# A nanobody against ribosomal protein eS17

The binder covers a helical face near the start of the target chain, together with a nearby loop. The target is the small ribosomal subunit protein eS17 from DPANN archaea, and the binder is a nanobody, numbered sequentially along its chain. The structures and outcomes here are a prediction model's plausible guesses, and none has been measured.

Target: MGRIKTDMVKRVSIQLVETHPEKFSRNFERNKEALKGLAEVRSKKLRNVIAGYSVRLKRQSEEGTKSRRKKL

Starting nanobody: QVQLVESGGGSVQAGGSLRLSCAASGNVSSIITYGWFRQAPGKEREGVAALIPEIYIIYYADSVKGRFTVSLDNAKNTVYLQMNSLKPEDTALYYCAASVNPAKFDGMSEESYDYWGQGTQVTVSA

Predicted starting complex, target first:
């Protein structure tokens, strides 16, 4: 996958997670299934890459949120 | 500059099919995302489908998924919306849109799109 396509895939993954936060989790297989319901992706390889990025995004968001909310 | 011209609208009975076309001209190599939107009378315009040609990912609104199909003919710079199993609630003015901004990837949001067609009417009678 070329550098330009990699950047697009990353940005698409961010958009999907941001617009459908309740459908994505830190579980790869659940995210793969969620992606099938949200988008048509002709390549299984591309679908797996997006699902993988979505796991990383959810992990980062949950860990970042916990850091920011350390005091109340 | 990009120009978009929709065609293929018309009247059809419920259960029927129509294929909309959106011919792009001008600086078409700059297009990052194509979108289809629709506006029913008295409602806000809503996203129907979006296509990112470079990686060929297509999104659909839940209300049309399984019934509508998007495709692209790169040689003609034309995006199609095949609408099957049409319902009266699909009645709307349908718009084609194009984004040239790779930083705006919400393909179902009007804000993501820089260029718009004039629209083509689709009417589905019961």
């Amino acid at each position: 996958m070329g550098r330009i396509k990699t950047d697009m895939v990353k940005r698409v993954s961010i958009q999907l997670v941001e617009t459908h936060p309740e459908k994505f989790s830190r579980n790869f297989e659940r995210n793969k299934e969620a992606l099938k319901g949200l988008a048509e992706v002709r390549s299984k390889k591309l679908r797996n890459v997006i699902a993988g990025y979505s796991v990383r995004l959810k992990r980062q968001s949950e860990e970042g949120t916990k850091s920011r909310r350390k005091k109340l | 500059q990009v120009q978009l011209v929709e065609s293929g609208g018309g009247s059809v009975q419920a259960g029927g099919s129509l294929r909309l076309s959106c011919a792009a001209s001008g600086n078409v190599s700059s297009i990052i995302t194509y979108g289809w939107f629709r506006q029913a009378p008295g409602k806000e315009r809503e996203g129907v489908a979006a296509l990112i040609p470079e990686i060929y990912i297509i999104y659909y609104a839940d209300s049309v998924k399984g019934r509508f199909t998007v495709s692209l003919d790169n040689a003609k710079n034309t995006v199609y919306l095949q609408m099957n199993s049409l319902k009266p609630e699909d009645t709307a003015l349908y718009y084609c849109a194009a984004s040239v901004n790779p930083a705006k990837f919400d393909g179902m949001s009007e804000e993501s799109y820089d260029y718009w067609g004039q629209g083509t009417q689709v009417t589905v009678s019961a």

Each variant is made from the best design so far and compared with it.

## Proline 102 to arginine, phenylalanine 105 to tryptophan

What do longer side chains do in CDR3, where binder Pro102 hydrogen-bonds through its backbone to target Arg11, and binder Phe105 rests on target Met8, Arg11 and Val12?

Predicted binding hardly changes, and the starting design stays. The arginine reaches target Ile4 and the tryptophan adds target Gln15, but binder Asp106 leaves Gln15, so gains and losses may cancel.

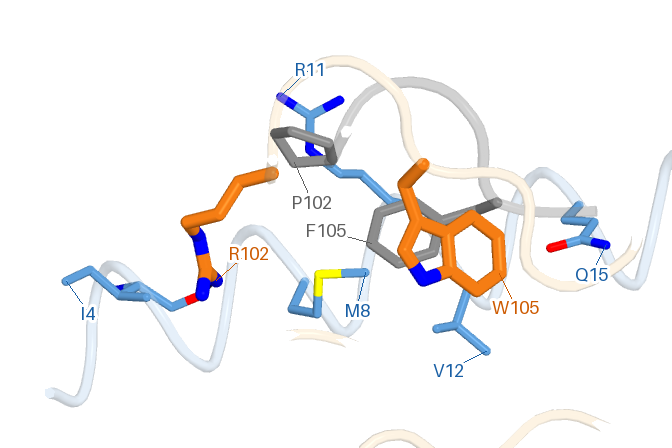
Arginine 102 and tryptophan 105 near target Ile4, Met8, Arg11, Val12 and Gln15, with old side chains gray, new ones orange and target residues blue. The close-ups each come from a single predicted structure, whose polar contacts are dashed; the text goes by what most predictions agree on, which may be fewer bonds.

## Tyrosine 56 to glycine

Binder Tyr56, in CDR2, lies against target Arg42. Does its ring matter?

The variant ranks about level and is not kept. Glycine forms a backbone-to-backbone hydrogen bond with Arg42, which suggests that the main chain can serve here without the ring.

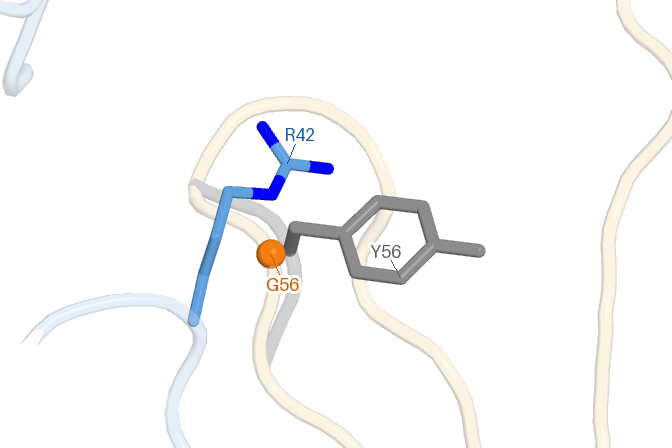
Tyrosine 56 to glycine, beside target Arg42.

## Alanine 103 to serine

What does a hydroxyl do at binder Ala103, a CDR3 residue that only grazes target Arg11?

The model sees no real difference, so alanine stays. Serine makes no lasting contact with the target, and its hydroxyl apparently finds no partner there.

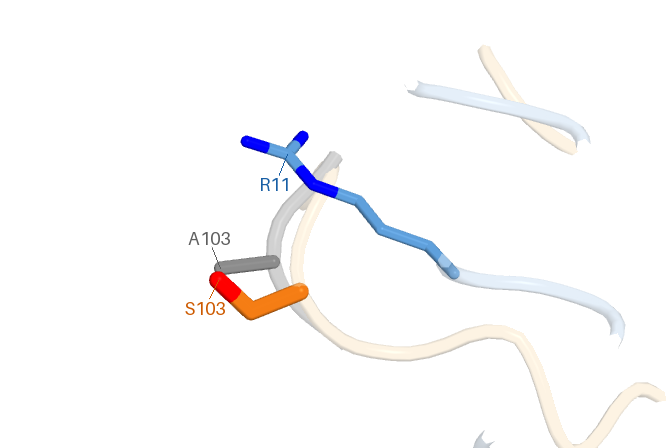
Alanine 103 to serine, near target Arg11.

## Proline 102 to phenylalanine, aspartate 106 to phenylalanine

How do two aromatic rings compare with binder Pro102, bonded to target Arg11, and binder Asp106, which touches target Gln15?

Predicted binding is stronger, and this becomes the best design so far. Phe102 covers target Met8, Arg11 and Val12. Phe106 covers target Val12, Gln15 and Leu16, and its backbone hydrogen-bonds to Gln15. Burying this largely nonpolar helix face probably helps, though neither ring can be credited alone.

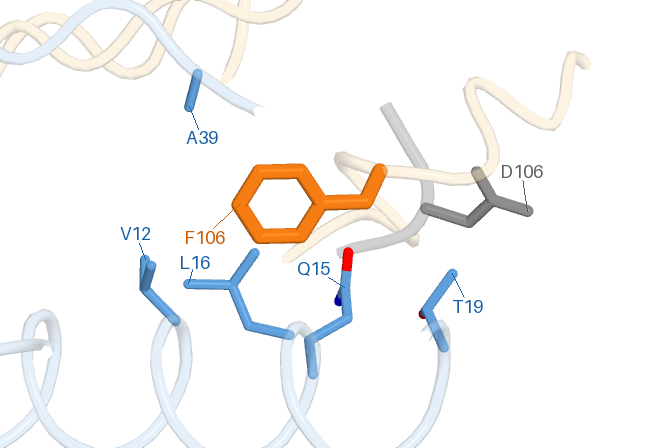
Aspartate 106 to phenylalanine, with the old binder laid onto the new pose, near target Val12, Gln15, Leu16, Thr19 and Ala39.

## Isoleucine 52 to tyrosine, glutamate 54 to aspartate

In CDR2, binder Ile52 brushes target Met8 and Val12, while binder Glu54 touches Met8 and forms a salt bridge with target Lys5. What if the first grows and the second shrinks?

The result is a predicted loss, and the pair is dropped. Tyrosine settles against Met8, while aspartate still touches Lys5 but loses the salt bridge and Met8. Either the shorter reach or the added bulk could be responsible.

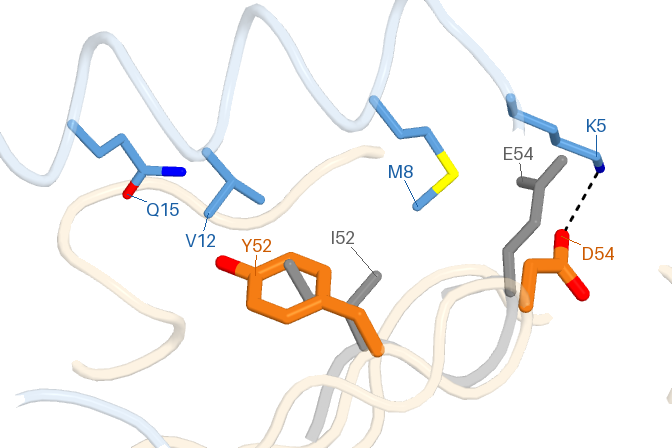
Tyrosine 52 and aspartate 54, near target Lys5, Met8, Val12 and Gln15.

## Glutamate 54 to tyrosine, isoleucine 57 to tryptophan

Do large rings suit CDR2 in place of binder Glu54, paired with target Lys5, and binder Ile57, which sits on target Ala39 and Val41?

This variant ranks lower and is set aside. Tyrosine touches target Lys5 and Met8 without a salt bridge. Tryptophan spreads onto target Val12 and Leu16, while binder Phe106 loses Leu16, hinting that the two compete for space.

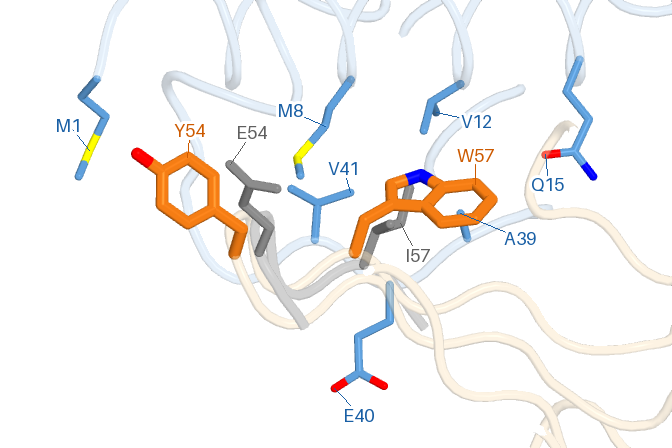
Tyrosine 54 and tryptophan 57, with target residues including Met8, Val12, Ala39 and Val41.

## Glutamate 54 to glutamine, isoleucine 57 to leucine

What if binder Glu54, at target Lys5, and binder Ile57, at target Ala39 and Val41, take side chains of similar size?

Predicted binding holds steady, and neither substitution is kept. Glutamine touches only target Met8, and leucine adds target Val12. The salt bridge thus looks dispensable, unless leucine is making up for it.

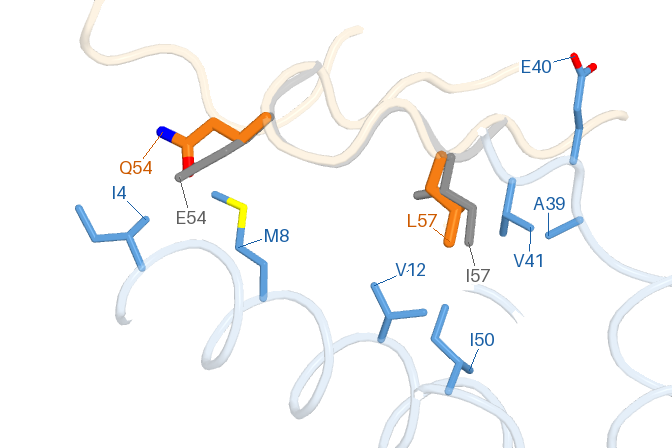
Glutamine 54 and leucine 57, with target residues including Met8, Val12, Ala39 and Val41.

## Isoleucine 58 to asparagine

Binder Ile58, in CDR2, pairs backbones with target Glu40 and also leans against it. How does a polar side chain fare?

By the model, the variant is less likely to bind, so isoleucine remains. Asparagine keeps the backbone bond and trades the packing for another hydrogen bond to Glu40. That bond may not repay the cost of shedding water, and isoleucine may better support an extended backbone.

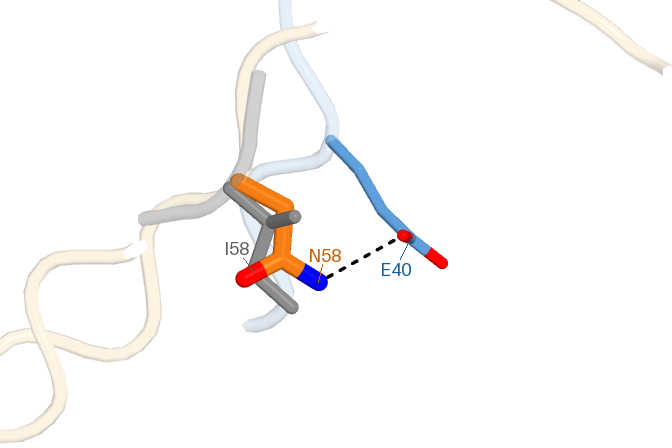
Isoleucine 58 to asparagine, beside target Glu40.

## Phenylalanine 102 to valine, phenylalanine 106 to histidine

Can smaller residues stand in for binder Phe102, on target Met8, Arg11 and Val12, and binder Phe106, on target Val12, Gln15 and Leu16?

Predicted binding is far weaker, and both phenylalanines stay. Valine no longer reaches Val12, and histidine retains only the backbone bond to Gln15. Uncovering the helix's nonpolar side chains is the likely cost.

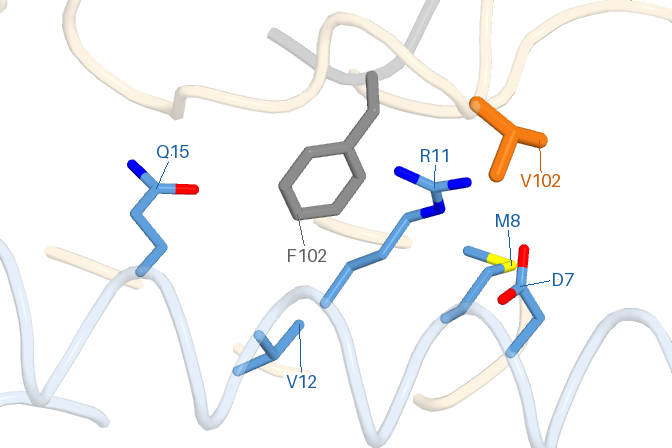
Phenylalanine 102 to valine, near target Asp7, Met8, Arg11, Val12 and Gln15.

## Isoleucine 57 to leucine, phenylalanine 106 to aspartate

Binder Ile57 meets target Ala39 and Val41, and binder Phe106 meets target Val12, Gln15 and Leu16. What happens with leucine at the first and the original aspartate at the second?

The combination is computed to be unfavorable and is discarded. Leucine again adds Val12, while aspartate merely skims Gln15. Since leucine was tolerated in an earlier pair, the missing ring is the likelier cause.

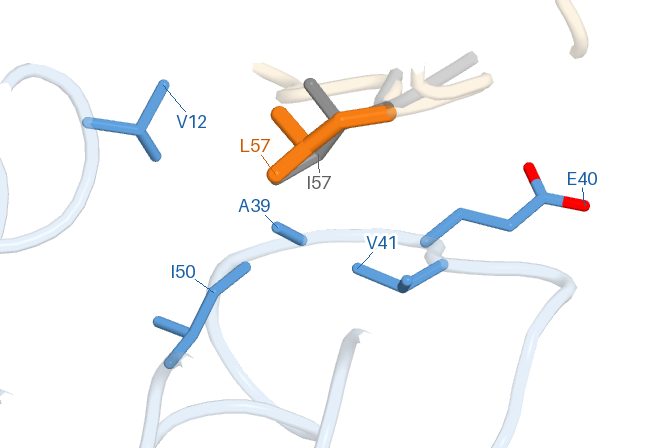
Isoleucine 57 to leucine, near target Val12, Ala39, Glu40, Val41 and Ile50.

## Phenylalanine 106 to tryptophan

What does a larger ring do where binder Phe106 covers target Val12, Gln15 and Leu16?

The ranking is essentially unchanged, so phenylalanine stays. Tryptophan extends to target Thr19, Leu35, Leu38 and Ala39, and hydrogen-bonds to the backbone of Val12, though the bond to Gln15 goes. Phenylalanine may already bury the surface that matters most.

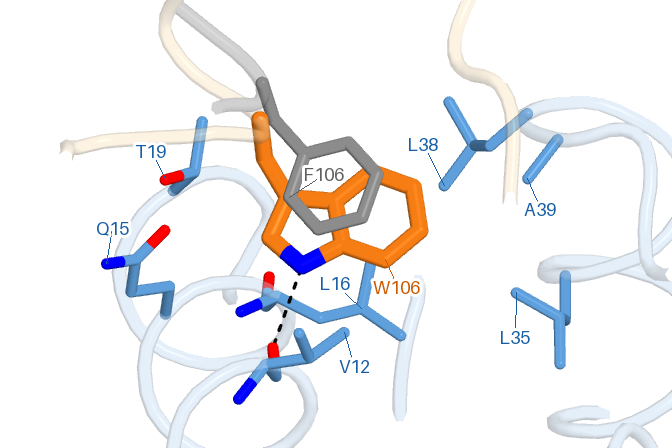
Phenylalanine 106 to tryptophan, among target Val12, Gln15, Leu16, Thr19, Leu35, Leu38 and Ala39.

## Tyrosine 56 to aspartate

Binder Tyr56 rests on the positively charged target Arg42. What does a negative charge do there?

It brings neither a predicted gain nor a loss, and is not carried forward. Aspartate does form a salt bridge with Arg42, but such pairs often add little when water competes for both partners.

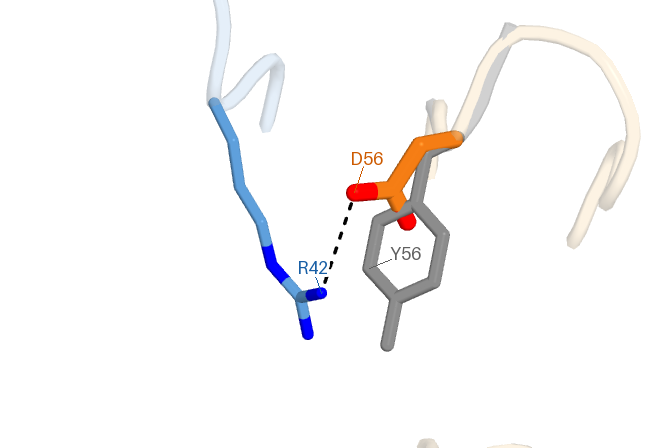
Tyrosine 56 to aspartate, beside target Arg42.

## Alanine 103 to proline, lysine 104 to glutamate

In CDR3, binder Ala103 now hydrogen-bonds through its backbone to target Gln15, which binder Lys104 just brushes. What follows from a rigid residue and a reversed charge?

The pair ranks higher and becomes the best design so far. Both positions keep the same contacts, which therefore do not explain the gain. Proline may steady the loop, or glutamate may suit this positively charged target.

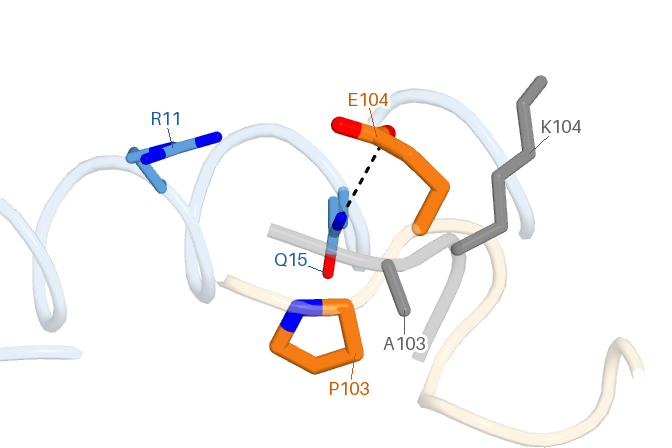
Proline 103 and glutamate 104, near target Arg11 and Gln15.

## Isoleucine 52 to valine, tyrosine 56 to lysine

Binder Ile52 lightly touches target Met8 and Val12, and binder Tyr56 now both packs against and hydrogen-bonds to target Arg42. Does replacing them matter?

Predicted binding is much the same, and the pair is not adopted. Valine only grazes Met8, and lysine keeps just the backbone bond to Arg42. Again, the side chain at 56 seems to count for little.

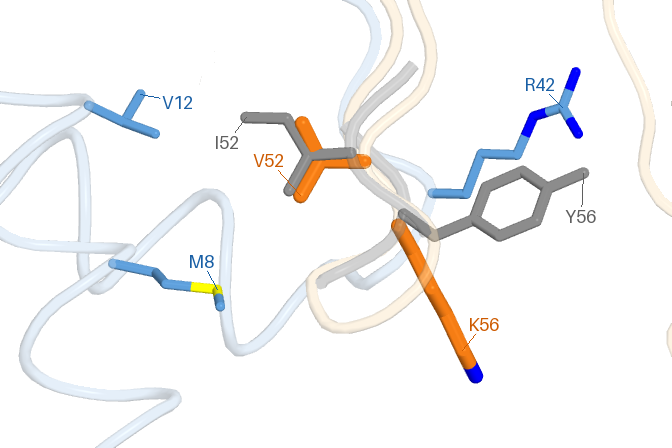
Valine 52 and lysine 56, near target Met8, Val12 and Arg42.

## Isoleucine 57 to valine

What happens when binder Ile57, now against target Val12, Val41 and Leu46, loses one carbon?

This substitution is computed to be favorable and joins the best design so far. Valine touches only Val41, while binder Phe102 gains target Gln15. The smaller side chain may let the neighboring loops settle more closely, though the contacts alone leave that uncertain.

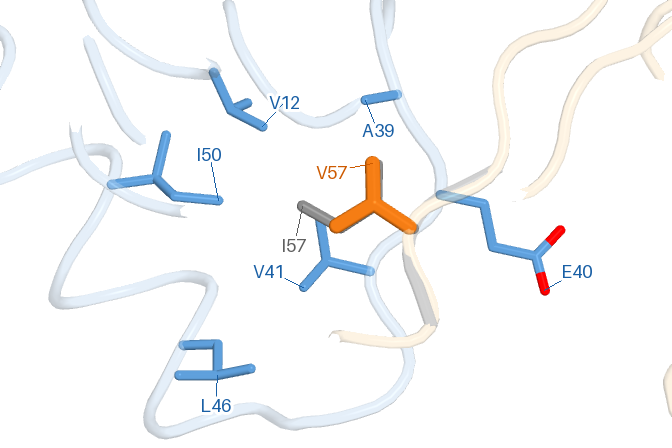
Isoleucine 57 to valine, near target Val12, Ala39, Glu40, Val41, Leu46 and Ile50.

## Phenylalanine 102 to isoleucine, phenylalanine 106 to arginine

Binder Phe102 spans target Met8, Arg11, Val12 and Gln15, and binder Phe106 now lies on target Gln15, Leu16 and Thr19. How do a branched side chain and a charged one compare?

The model predicts a large loss, so both rings are retained. Isoleucine keeps most of the contacts, while arginine touches target Leu16 and Leu38 and hydrogen-bonds to the latter's backbone. Binder Tyr56 and Tyr60 also lose hydrogen bonds to the target loop. A charge on this nonpolar patch may unsettle the fit, though isoleucine could share the blame.

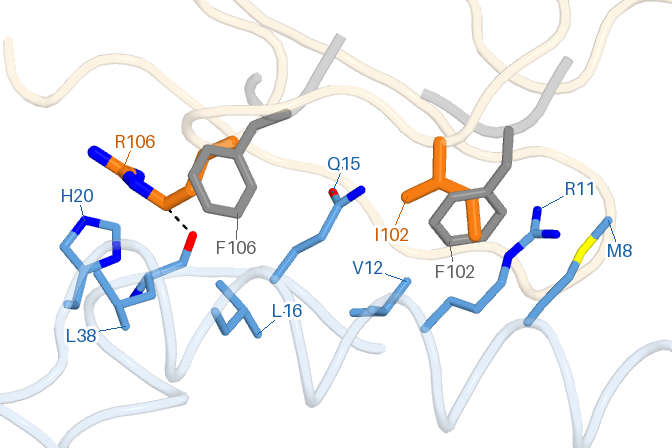
Isoleucine 102 and arginine 106, with target residues including Met8, Val12, Gln15, Leu16 and Leu38.

## The resulting design

The best design overall carries Val57, Phe102, Pro103, Glu104 and Phe106. It ranks far above the start, and the model is confident in its interface.

Final nanobody: QVQLVESGGGSVQAGGSLRLSCAASGNVSSIITYGWFRQAPGKEREGVAALIPEIYVIYYADSVKGRFTVSLDNAKNTVYLQMNSLKPEDTALYYCAASVNFPEFFGMSEESYDYWGQGTQVTVSA

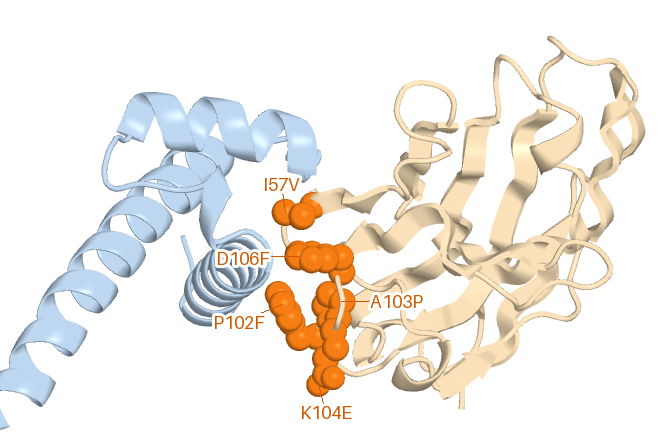
The whole final complex, with the target pale blue, the binder pale orange and side chains that differ from the start as orange spheres.

## What this target wants from a binder

The predictions favor aromatic rings at binder positions 102 and 106, covering the target helix from Met8 to Thr19. Tryptophan does about as well as phenylalanine at 106, whereas replacing both rings with smaller or charged residues brings the largest predicted losses. Between them, proline 103 and glutamate 104 are favored as a pair.

Along the target loop, the model prefers a small valine at binder 57, against target Val41, and isoleucine over asparagine at 58, whose backbone pairs with target Glu40. Binder position 56 accepts very different side chains. Binder Ile32, Glu54 and Ile55 on target Met8, Tyr59 on target Ala39, and framework hydrogen bonds from Tyr60 and Lys65 complete the modelled interface, though only Glu54 among these was varied.

The predictions argue against charge at 106 and, less surely, against bulky rings at 52, 54 and 57, each tried only in a pair. Extra contacts, hydrogen bonds or salt bridges do not by themselves make predicted binding stronger.